# Fitting an antibody to butyrophilin-like protein 1

This site on butyrophilin-like protein 1 from the Chinese hamster (Cricetulus griseus) posed a mixed chemical problem. Its strands and loops placed greasy side chains among arginines, histidines and acids, so a binder had to cover nonpolar surface without leaving buried polar groups unpaired. Every structure and binding effect described here was computed rather than measured.

Target sequence: MHIRWYRARLTPAVLVFHDGQEQGDVQMPEYRGRTRLVRDAIATGDVTLQIQQVQASDDGLYHCQVTHGFTSQEAVIELCVKGM

Starting antibody Fv: VH: QVQLKQSGAELVRPGASVKLSCKASGYTFTSHLLNWLKKRPGQGLEWIARIEPKIDFVYYNENFKDKATLTAEKSSSNVYMQLSSLTSEDSAVYFCARETVVDEEDGPDELDVWGTGTTVTVSS VL: DIVMTQSQKFMSTSGGDRVSITCKTSQNIYNYLAWFQQKPGQSPKLLIYSASNRHTGVSDRFTGSGSGTEFIFTISYAQSEDLADYFCHQPFLSPLTFGAGTKLELK

This is the structural model for those sequences.
Amino acid sequence: MHIRWYRARLTPAVLVFHDGQEQGDVQMPEYRGRTRLVRDAIATGDVTLQIQQVQASDDGLYHCQVTHGFTSQEAVIELCVKGM
Amino acid sequence: QVQLKQSGAELVRPGASVKLSCKASGYTFTSHLLNWLKKRPGQGLEWIARIEPKIDFVYYNENFKDKATLTAEKSSSNVYMQLSSLTSEDSAVYFCARETVVDEEDGPDELDVWGTGTTVTVSS
Amino acid sequence: DIVMTQSQKFMSTSGGDRVSITCKTSQNIYNYLAWFQQKPGQSPKLLIYSASNRHTGVSDRFTGSGSGTEFIFTISYAQSEDLADYFCHQPFLSPLTFGAGTKLELK
Repeated sequence: MHIRWYRARLTPAVLVFHDGQEQGDVQMPEYRGRTRLVRDAIATGDVTLQIQQVQASDDGLYHCQVTHGFTSQEAVIELCVKGM
Repeated sequence: QVQLKQSGAELVRPGASVKLSCKASGYTFTSHLLNWLKKRPGQGLEWIARIEPKIDFVYYNENFKDKATLTAEKSSSNVYMQLSSLTSEDSAVYFCARETVVDEEDGPDELDVWGTGTTVTVSS
Repeated sequence: DIVMTQSQKFMSTSGGDRVSITCKTSQNIYNYLAWFQQKPGQSPKLLIYSASNRHTGVSDRFTGSGSGTEFIFTISYAQSEDLADYFCHQPFLSPLTFGAGTKLELK
């Protein structure tokens, strides 16, 4: 199973999960230490990204691509970061 | 100078397989994604797949998952595409193309460098 | 899959005129649209990215506009070196898709 969360560009990514491990080498530095893939959701088939300490720059579109063998699914969600 | 050099034209029989190559030079091979695309006359380009050499992962178009297999050889900076079970529908020009940030602004990666194309002709 | 539609297969120019090509998409792709030029026997060349931004070294005669589902590519005054196939491309969602192209011909 391969999971990629990304913004405008596939690489560097917001979070990559591949072969049972997160892939820090392809992750954007500004997301390192702030992102977590919910692993219990993976076991049930749900994919959830957690972003800690949300910043104004985190506002916008996020793509999620999930690949099982040769089958891929992709969805786009919008994160709205409200001001004060 | 960034270049993608593609292998020469192929004339093949129906049912056979062919392996096309794309050699990258002028940049760090593992820093960019490479794509393969198909062009037939009178039709738009069709995206076949992309490979991320850094983690050795391939993103396939569902329509090509049973037709194409991409591999990378990091030591030689080559990407290969094998096409299997060839039919006349596979006769086309095949391009490899590199993705990168076109400038330093936030935006999608674009296909900025292309190979010259490889013509595959499937005949009986 | 995001369908990219260029309704004009051919366009003619007498030279010096303004040429506009439309690309419609089957869903909102925001500004994630590129325009390419391809001459016979050559590889595609990126002209416009992000709907309206000119790639480095591209003549200011080429412009792009639009967002969402409708995009326009314009050559402000066409010259003989502009005779080519022009197609739109979306890098928004996999699978990547392309317009069928519009061939600009000399009248």

Numbering is sequential along each chain and follows no antibody scheme. Each variant was built on the current lead, initially the starting Fv.

## Heavy-chain L33K + light-chain Y30N

Our model estimated that this pair diminished binding. Heavy-chain Leu33 in CDR-H1 had rested against target Leu10 and Thr11, and light-chain Tyr30 in CDR-L1 against target Leu61. The variant could not be placed reliably. Both edits put more polar groups opposite leucines, a plausible cost, although their effects could not be separated.

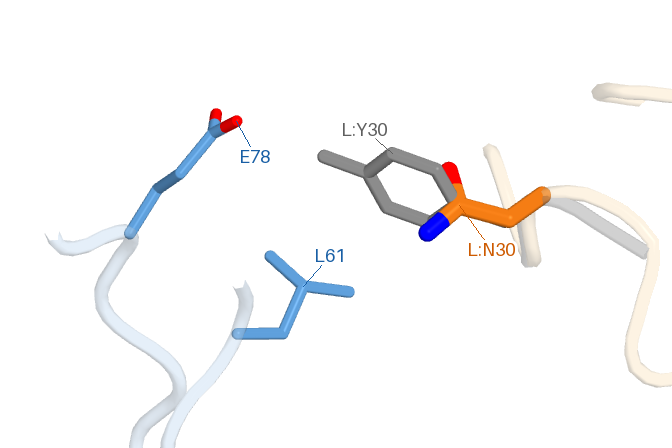
Light-chain Y30N overlaid on the earlier pose near target Leu61 and Glu78, with the old side chain gray, the new one orange and target residues blue. These views use one predicted model apiece and draw its polar contacts as dashes; the text counts only contacts that most of the models share.

## Heavy-chain E52W + V101W

Versus the current lead, this variant was predicted to bind far worse. Heavy-chain Glu52 in CDR-H2 had formed a salt bridge with target Arg4, while heavy-chain Val101 in CDR-H3 lay against target Arg9. No dependable structure emerged, but tryptophan could not replace the negative charge, and two large rings may have crowded the interface.

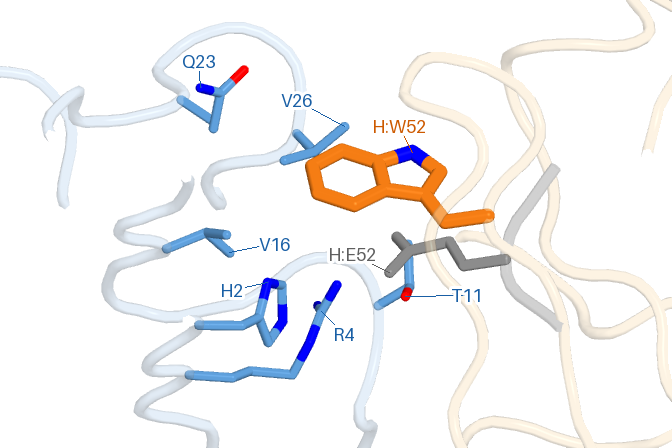
Heavy-chain E52W with target His2, Arg4, Thr11, Val16, Gln23 and Val26.

## Heavy-chain F57H

The F57H variant was expected to associate less readily than the current lead. Heavy-chain Phe57 in CDR-H2 had contacted target His2, His18 and Thr67. The new binding geometry was uncertain, but histidine's smaller, more polar ring presumably covered that patch less well.

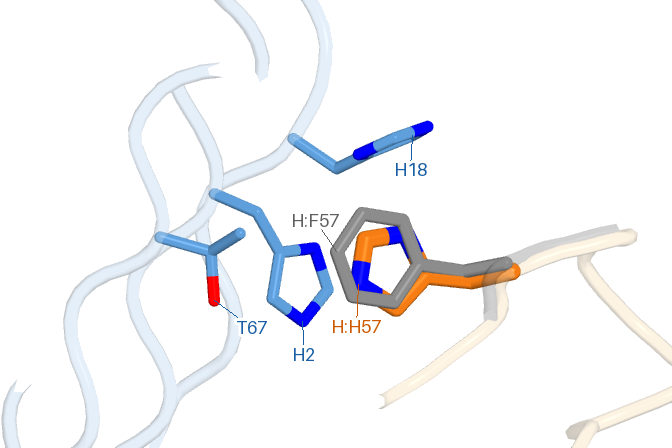
Heavy-chain F57H overlaid on the earlier pose, with target His2, His18 and Thr67.

## Heavy-chain L33F + I55S

This variant bound the target worse in the model. Heavy-chain Leu33 had met target Leu10 and Thr11, while heavy-chain Ile55 in CDR-H2 grazed target His2, Arg4 and Val26. With no trustworthy placement for the variant, a poorly fitting phenylalanine and lost nonpolar surface at the serine both remained possible explanations.

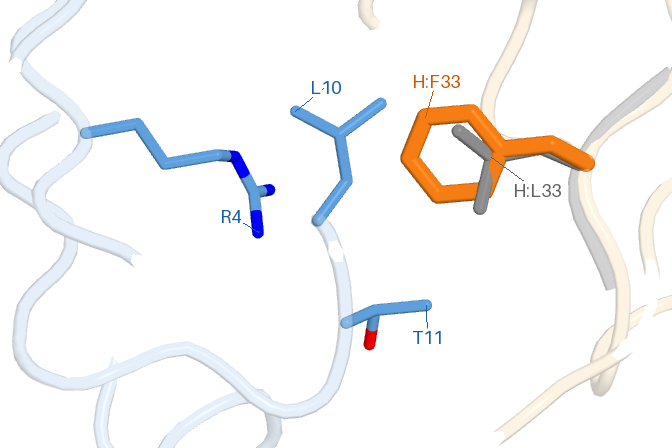
Heavy-chain L33F overlaid on the earlier pose, with target Arg4, Leu10 and Thr11.

## Heavy-chain E99N + E110Q

Relative to the current lead, this pair was predicted to bind better, and it was carried forward. In CDR-H3, heavy-chain residue 99 only brushed target Leu10 before and after, and residue 110 had no lasting contact. Elsewhere, heavy-chain Tyr59 gained contact with target Ser72 but lost its hydrogen bond to target Arg4, and heavy-chain Tyr60 left target Phe70.

Those contacts did not explain the gain. Removing two charges may have eased repulsion within a very acidic loop.

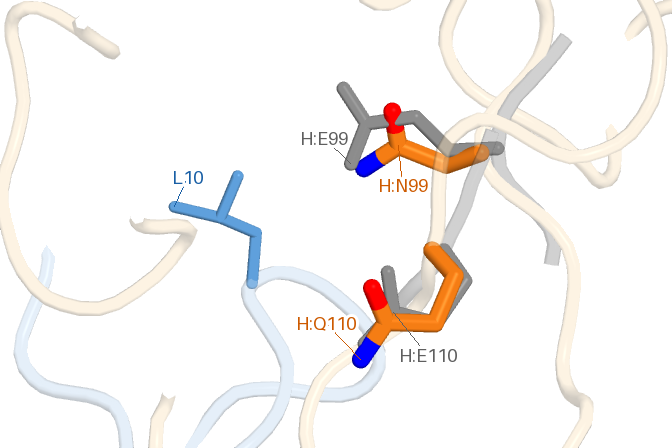
Heavy-chain E99N + E110Q with target Leu10.

## Light-chain P91N

Our model estimated that P91N left binding about unchanged, and it was not kept. Neither proline nor asparagine at this CDR-L3 position engaged the target consistently, which suggested that the loop could manage without that proline's rigidity.

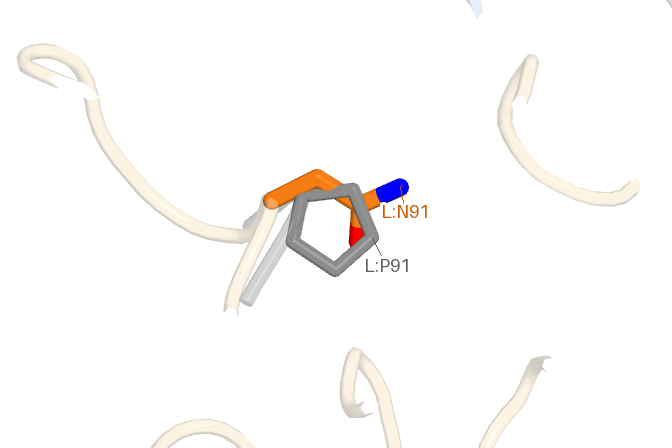
Light-chain P91N, with no target residue close enough to draw.

## Heavy-chain D109L + light-chain F92N

Against the current lead, computed binding was far worse. Heavy-chain Asp109 in CDR-H3 had formed a salt bridge with target Arg9. Light-chain Phe92 in CDR-L3 had covered target His63 and Val76, with a backbone hydrogen bond to the histidine. The variant found no convincing orientation, perhaps because it gave up a charge pair and an aromatic contact together.

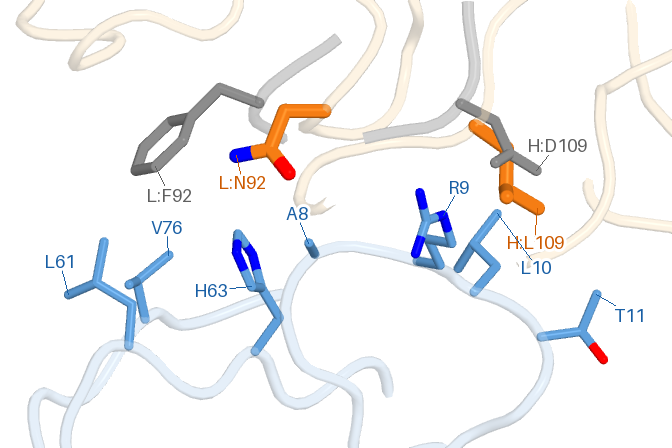
Light-chain F92N + heavy-chain D109L with target Ala8, Arg9, Leu10, Thr11, Leu61, His63 and Val76.

## Heavy-chain F57A

The F57A variant was predicted to associate far less readily than the current lead, in which heavy-chain Phe57 lay against target His2 and Thr67. The alanine's contacts could not be assigned. Together with the histidine result, this suggested that the position needed a sizeable nonpolar face.

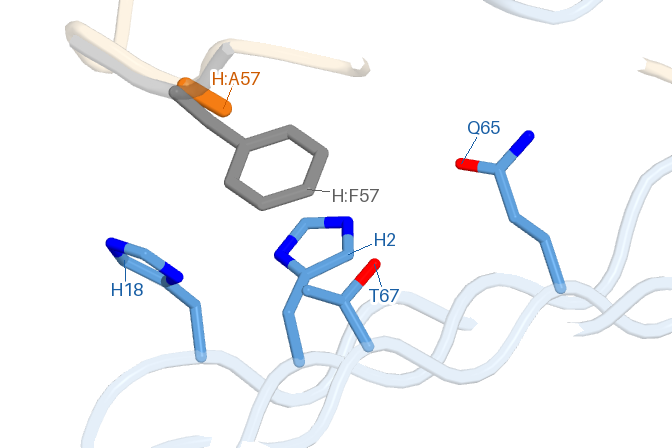
Heavy-chain F57A overlaid on the earlier pose, with target His2, His18, Gln65 and Thr67.

## Heavy-chain N99E + E105D

This variant was modelled as binding the target worse. Restored heavy-chain Glu99 still only skimmed target Leu10, and neither acid at CDR-H3 position 105 held a contact. Heavy-chain Tyr59 regained its hydrogen bond to target Arg4 and left target Ser72. The result fitted a preference for neutral heavy-chain Asn99, though the second edit could have contributed.

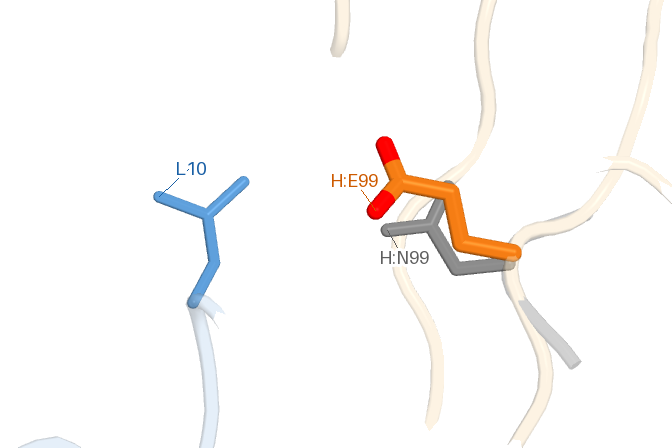
Heavy-chain N99E with target Leu10.

## Heavy-chain K54A + Q110E

Relative to the current lead, this pair was expected to bind worse. Heavy-chain Lys54 in CDR-H2 had leaned on target Val26, which alanine hardly reached, while heavy-chain residue 110 still lacked a steady partner. Heavy-chain Asp109 gained a hydrogen bond to the target Leu10 backbone, and light-chain Tyr32 met target Leu61. Lost packing, restored negative charge or both apparently outweighed these additions.

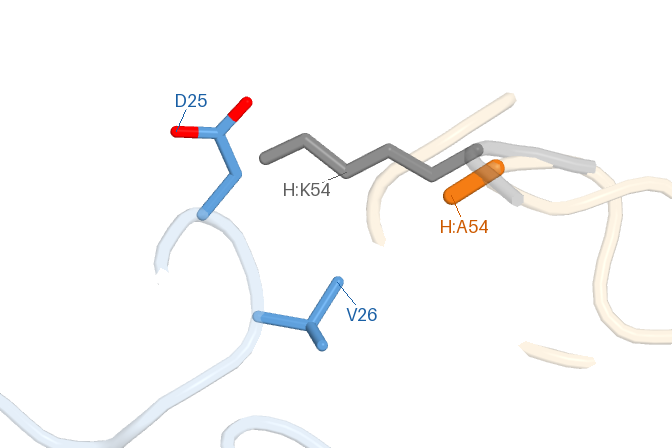
Heavy-chain K54A with target Asp25 and Val26.

## Light-chain P95K

Our model estimated that P95K greatly boosted binding, and this variant became the current lead. Light-chain Pro95 in CDR-L3 had made no persistent contact, and lysine only grazed target Glu74. However, backbone hydrogen bonds appeared elsewhere: light-chain Ser94 to target Tyr6, heavy-chain Ile55 to target His18, and heavy-chain Glu105 to target Arg9.

Replacing proline may have let the loop, and with it the Fv, settle more closely. Attraction to target Glu74 could have helped, but no salt bridge was seen.

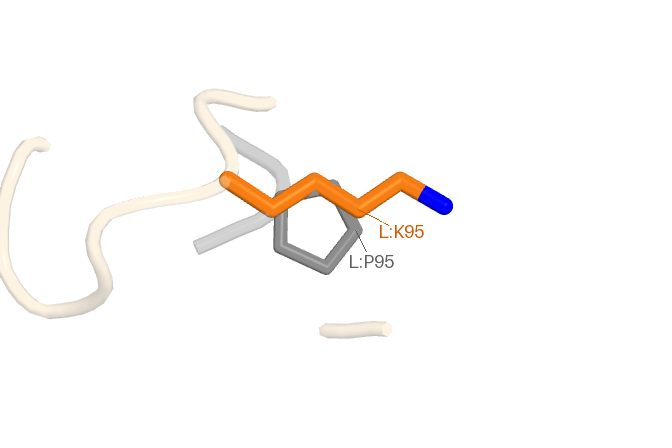
Light-chain P95K, with no target residue near enough to be shown.

## Heavy-chain D56E + V101M

Versus the current lead, this variant was predicted to bind about equally well, and it was set aside. Heavy-chain residue 56 in CDR-H2 lost a marginal contact with target His18, while heavy-chain Met101 lay against target Arg9 as valine had. The backbone hydrogen bond from heavy-chain Gly107 to that arginine disappeared, as did light-chain Phe92's contact with target Leu61, at little apparent net cost.

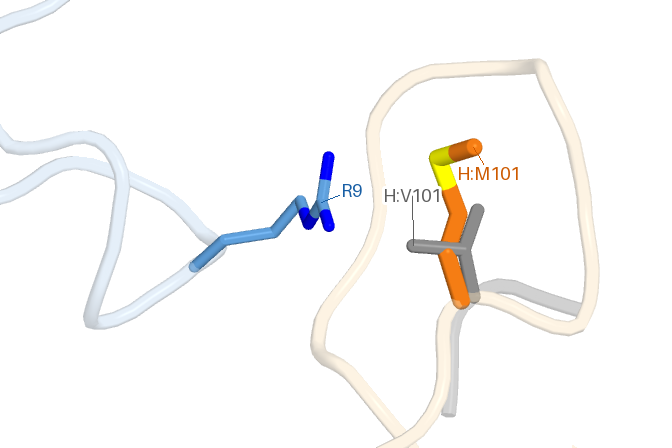
Heavy-chain V101M with target Arg9.

## Heavy-chain P108G + light-chain L93R

In the model, this variant associated less readily than the current lead. Heavy-chain Pro108 in CDR-H3 had sat against target Ala8, which glycine scarcely touched. Light-chain Arg93 in CDR-L3 contacted target Glu74 as leucine had, without forming a salt bridge.

Heavy-chain Tyr59 and the light-chain Lys95 backbone gained hydrogen bonds to that glutamate, but heavy-chain Asp103, Glu105 and Gly107 lost their backbone bonds to target Arg9. Glycine may have loosened the loop around the arginine.

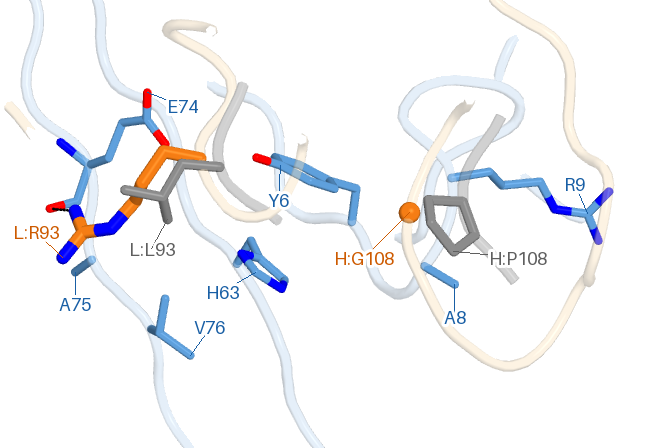
Light-chain L93R + heavy-chain P108G with target Tyr6, Ala8, Arg9, His63, Glu74, Ala75 and Val76.

## Heavy-chain E52L + light-chain S94N

This variant was computed to bind the target far worse. Heavy-chain Leu52 lost the salt bridge to target Arg4, merely brushing it and target Val26. In CDR-L3, light-chain Asn94 touched target Leu10 and kept a hydrogen bond to target Gln65 and a backbone bond to target Glu74, but lost serine's side-chain bond to Glu74 and backbone bond to target Tyr6.

Light-chain Lys95 gained a backbone bond to target Glu74, while light-chain Phe92 left target Leu61. Either edit's broken polar contacts could have explained the decline.

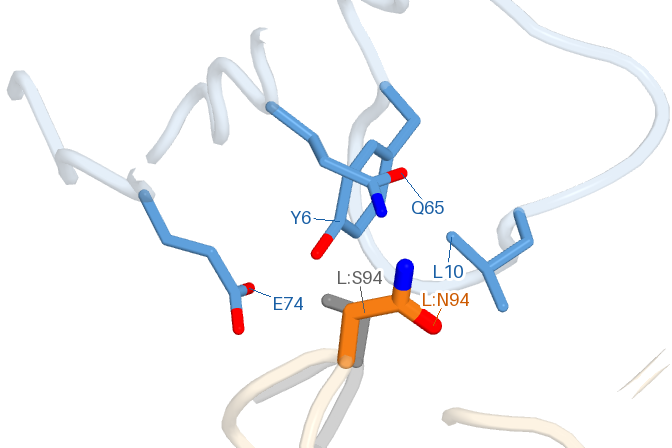
Light-chain S94N with target Tyr6, Leu10, Gln65 and Glu74.

## Light-chain S94F + K95P

Relative to the current lead, predicted binding fell sharply. Light-chain Phe94 lay against target Ser72 and Glu74 but kept only the backbone bond to Glu74 from serine's network, and light-chain Pro95 held no contact.

Heavy-chain Ile55 lost its backbone bond to target His18, and heavy-chain Asp103 and Gly107 lost theirs to target Arg9. New contacts from heavy-chain Lys54 to target Asp25, and from heavy-chain Asp109 to the target Ala8 and Leu10 backbone, evidently did not compensate. Because proline's return undid a large gain, phenylalanine's share was unclear.

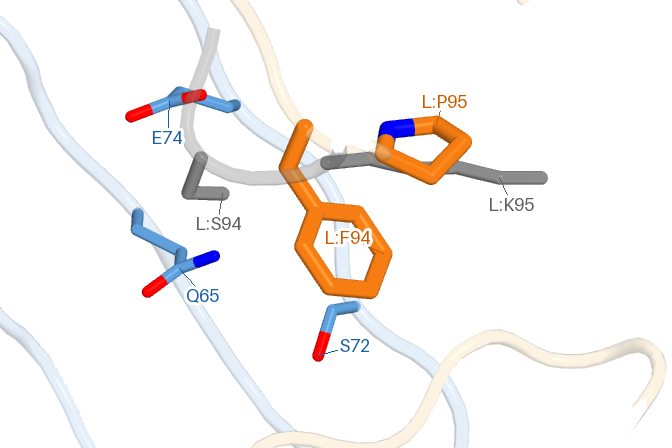
Light-chain S94F + K95P with target Gln65, Ser72 and Glu74, the old binder overlaid on the new pose.

## Heavy-chain G107S

Our model estimated that G107S made little difference to binding, so glycine stayed. Both residues made a backbone hydrogen bond from CDR-H3 to target Arg9, an interaction that apparently left room for a small side chain.

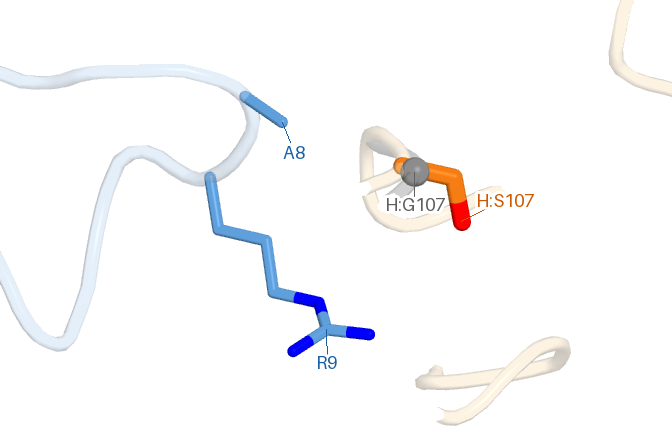
Heavy-chain G107S with target Ala8 and Arg9.

## Heavy-chain I55L + Y59S

Versus the current lead, this CDR-H2 pair was predicted to bind better, and both edits were kept. Heavy-chain Leu55 preserved isoleucine's backbone hydrogen bond to target His18 and its contacts with target His18 and Gln23. Heavy-chain Tyr59 had rested against target Gln65 and Ser72, whereas serine hydrogen-bonded to the glutamine. A compact polar partner may have suited that amide better, although neither edit was tested alone.

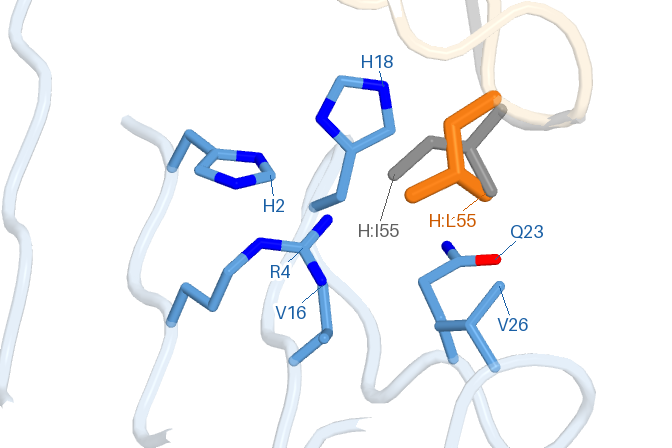
Heavy-chain I55L with target His2, Arg4, Val16, His18, Gln23 and Val26.

## The resulting design and what the target wanted

The best design carried heavy-chain I55L + Y59S + E99N + E110Q and light-chain P95K. It had a confidently modelled interface and was predicted to bind far better than the starting Fv.

Final sequence: VH: QVQLKQSGAELVRPGASVKLSCKASGYTFTSHLLNWLKKRPGQGLEWIARIEPKLDFVSYNENFKDKATLTAEKSSSNVYMQLSSLTSEDSAVYFCARNTVVDEEDGPDQLDVWGTGTTVTVSS VL: DIVMTQSQKFMSTSGGDRVSITCKTSQNIYNYLAWFQQKPGQSPKLLIYSASNRHTGVSDRFTGSGSGTEFIFTISYAQSEDLADYFCHQPFLSKLTFGAGTKLELK

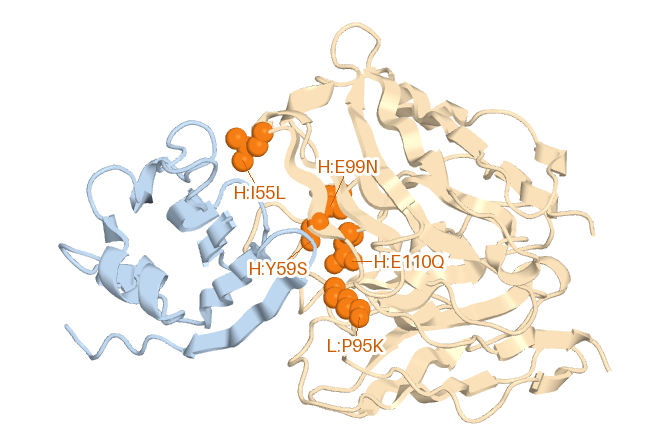
The whole final complex, with the target pale blue, the binder pale orange and side chains that differ from the start as orange spheres.

The predictions favored acidic partners for the target's arginines: heavy-chain Glu52 for Arg4, and heavy-chain Asp109, supported by CDR-H3 backbone bonds, for Arg9. They also favored nonpolar cover, most clearly heavy-chain Phe57 over target His2, His18 and Thr67. Paired edits pointed the same way for heavy-chain Leu33 at target Leu10, and for light-chain Tyr30 and Phe92 around target Leu61, His63 and Val76.

Near target Gln65 and Glu74, the preferred design used small hydrogen-bonding side chains, heavy-chain Ser59 and light-chain Ser94. Positions with little direct contact mattered too: the model preferred lysine to proline at light-chain 95, and neutral amides at heavy-chain 99 and 110 taken together.

The predictions argued against shrinking heavy-chain Phe57 and, on the evidence of combined edits, against removing the arginine-paired acids, making the nonpolar contacts polar, enlarging light-chain Ser94 or replacing heavy-chain Pro108 with glycine.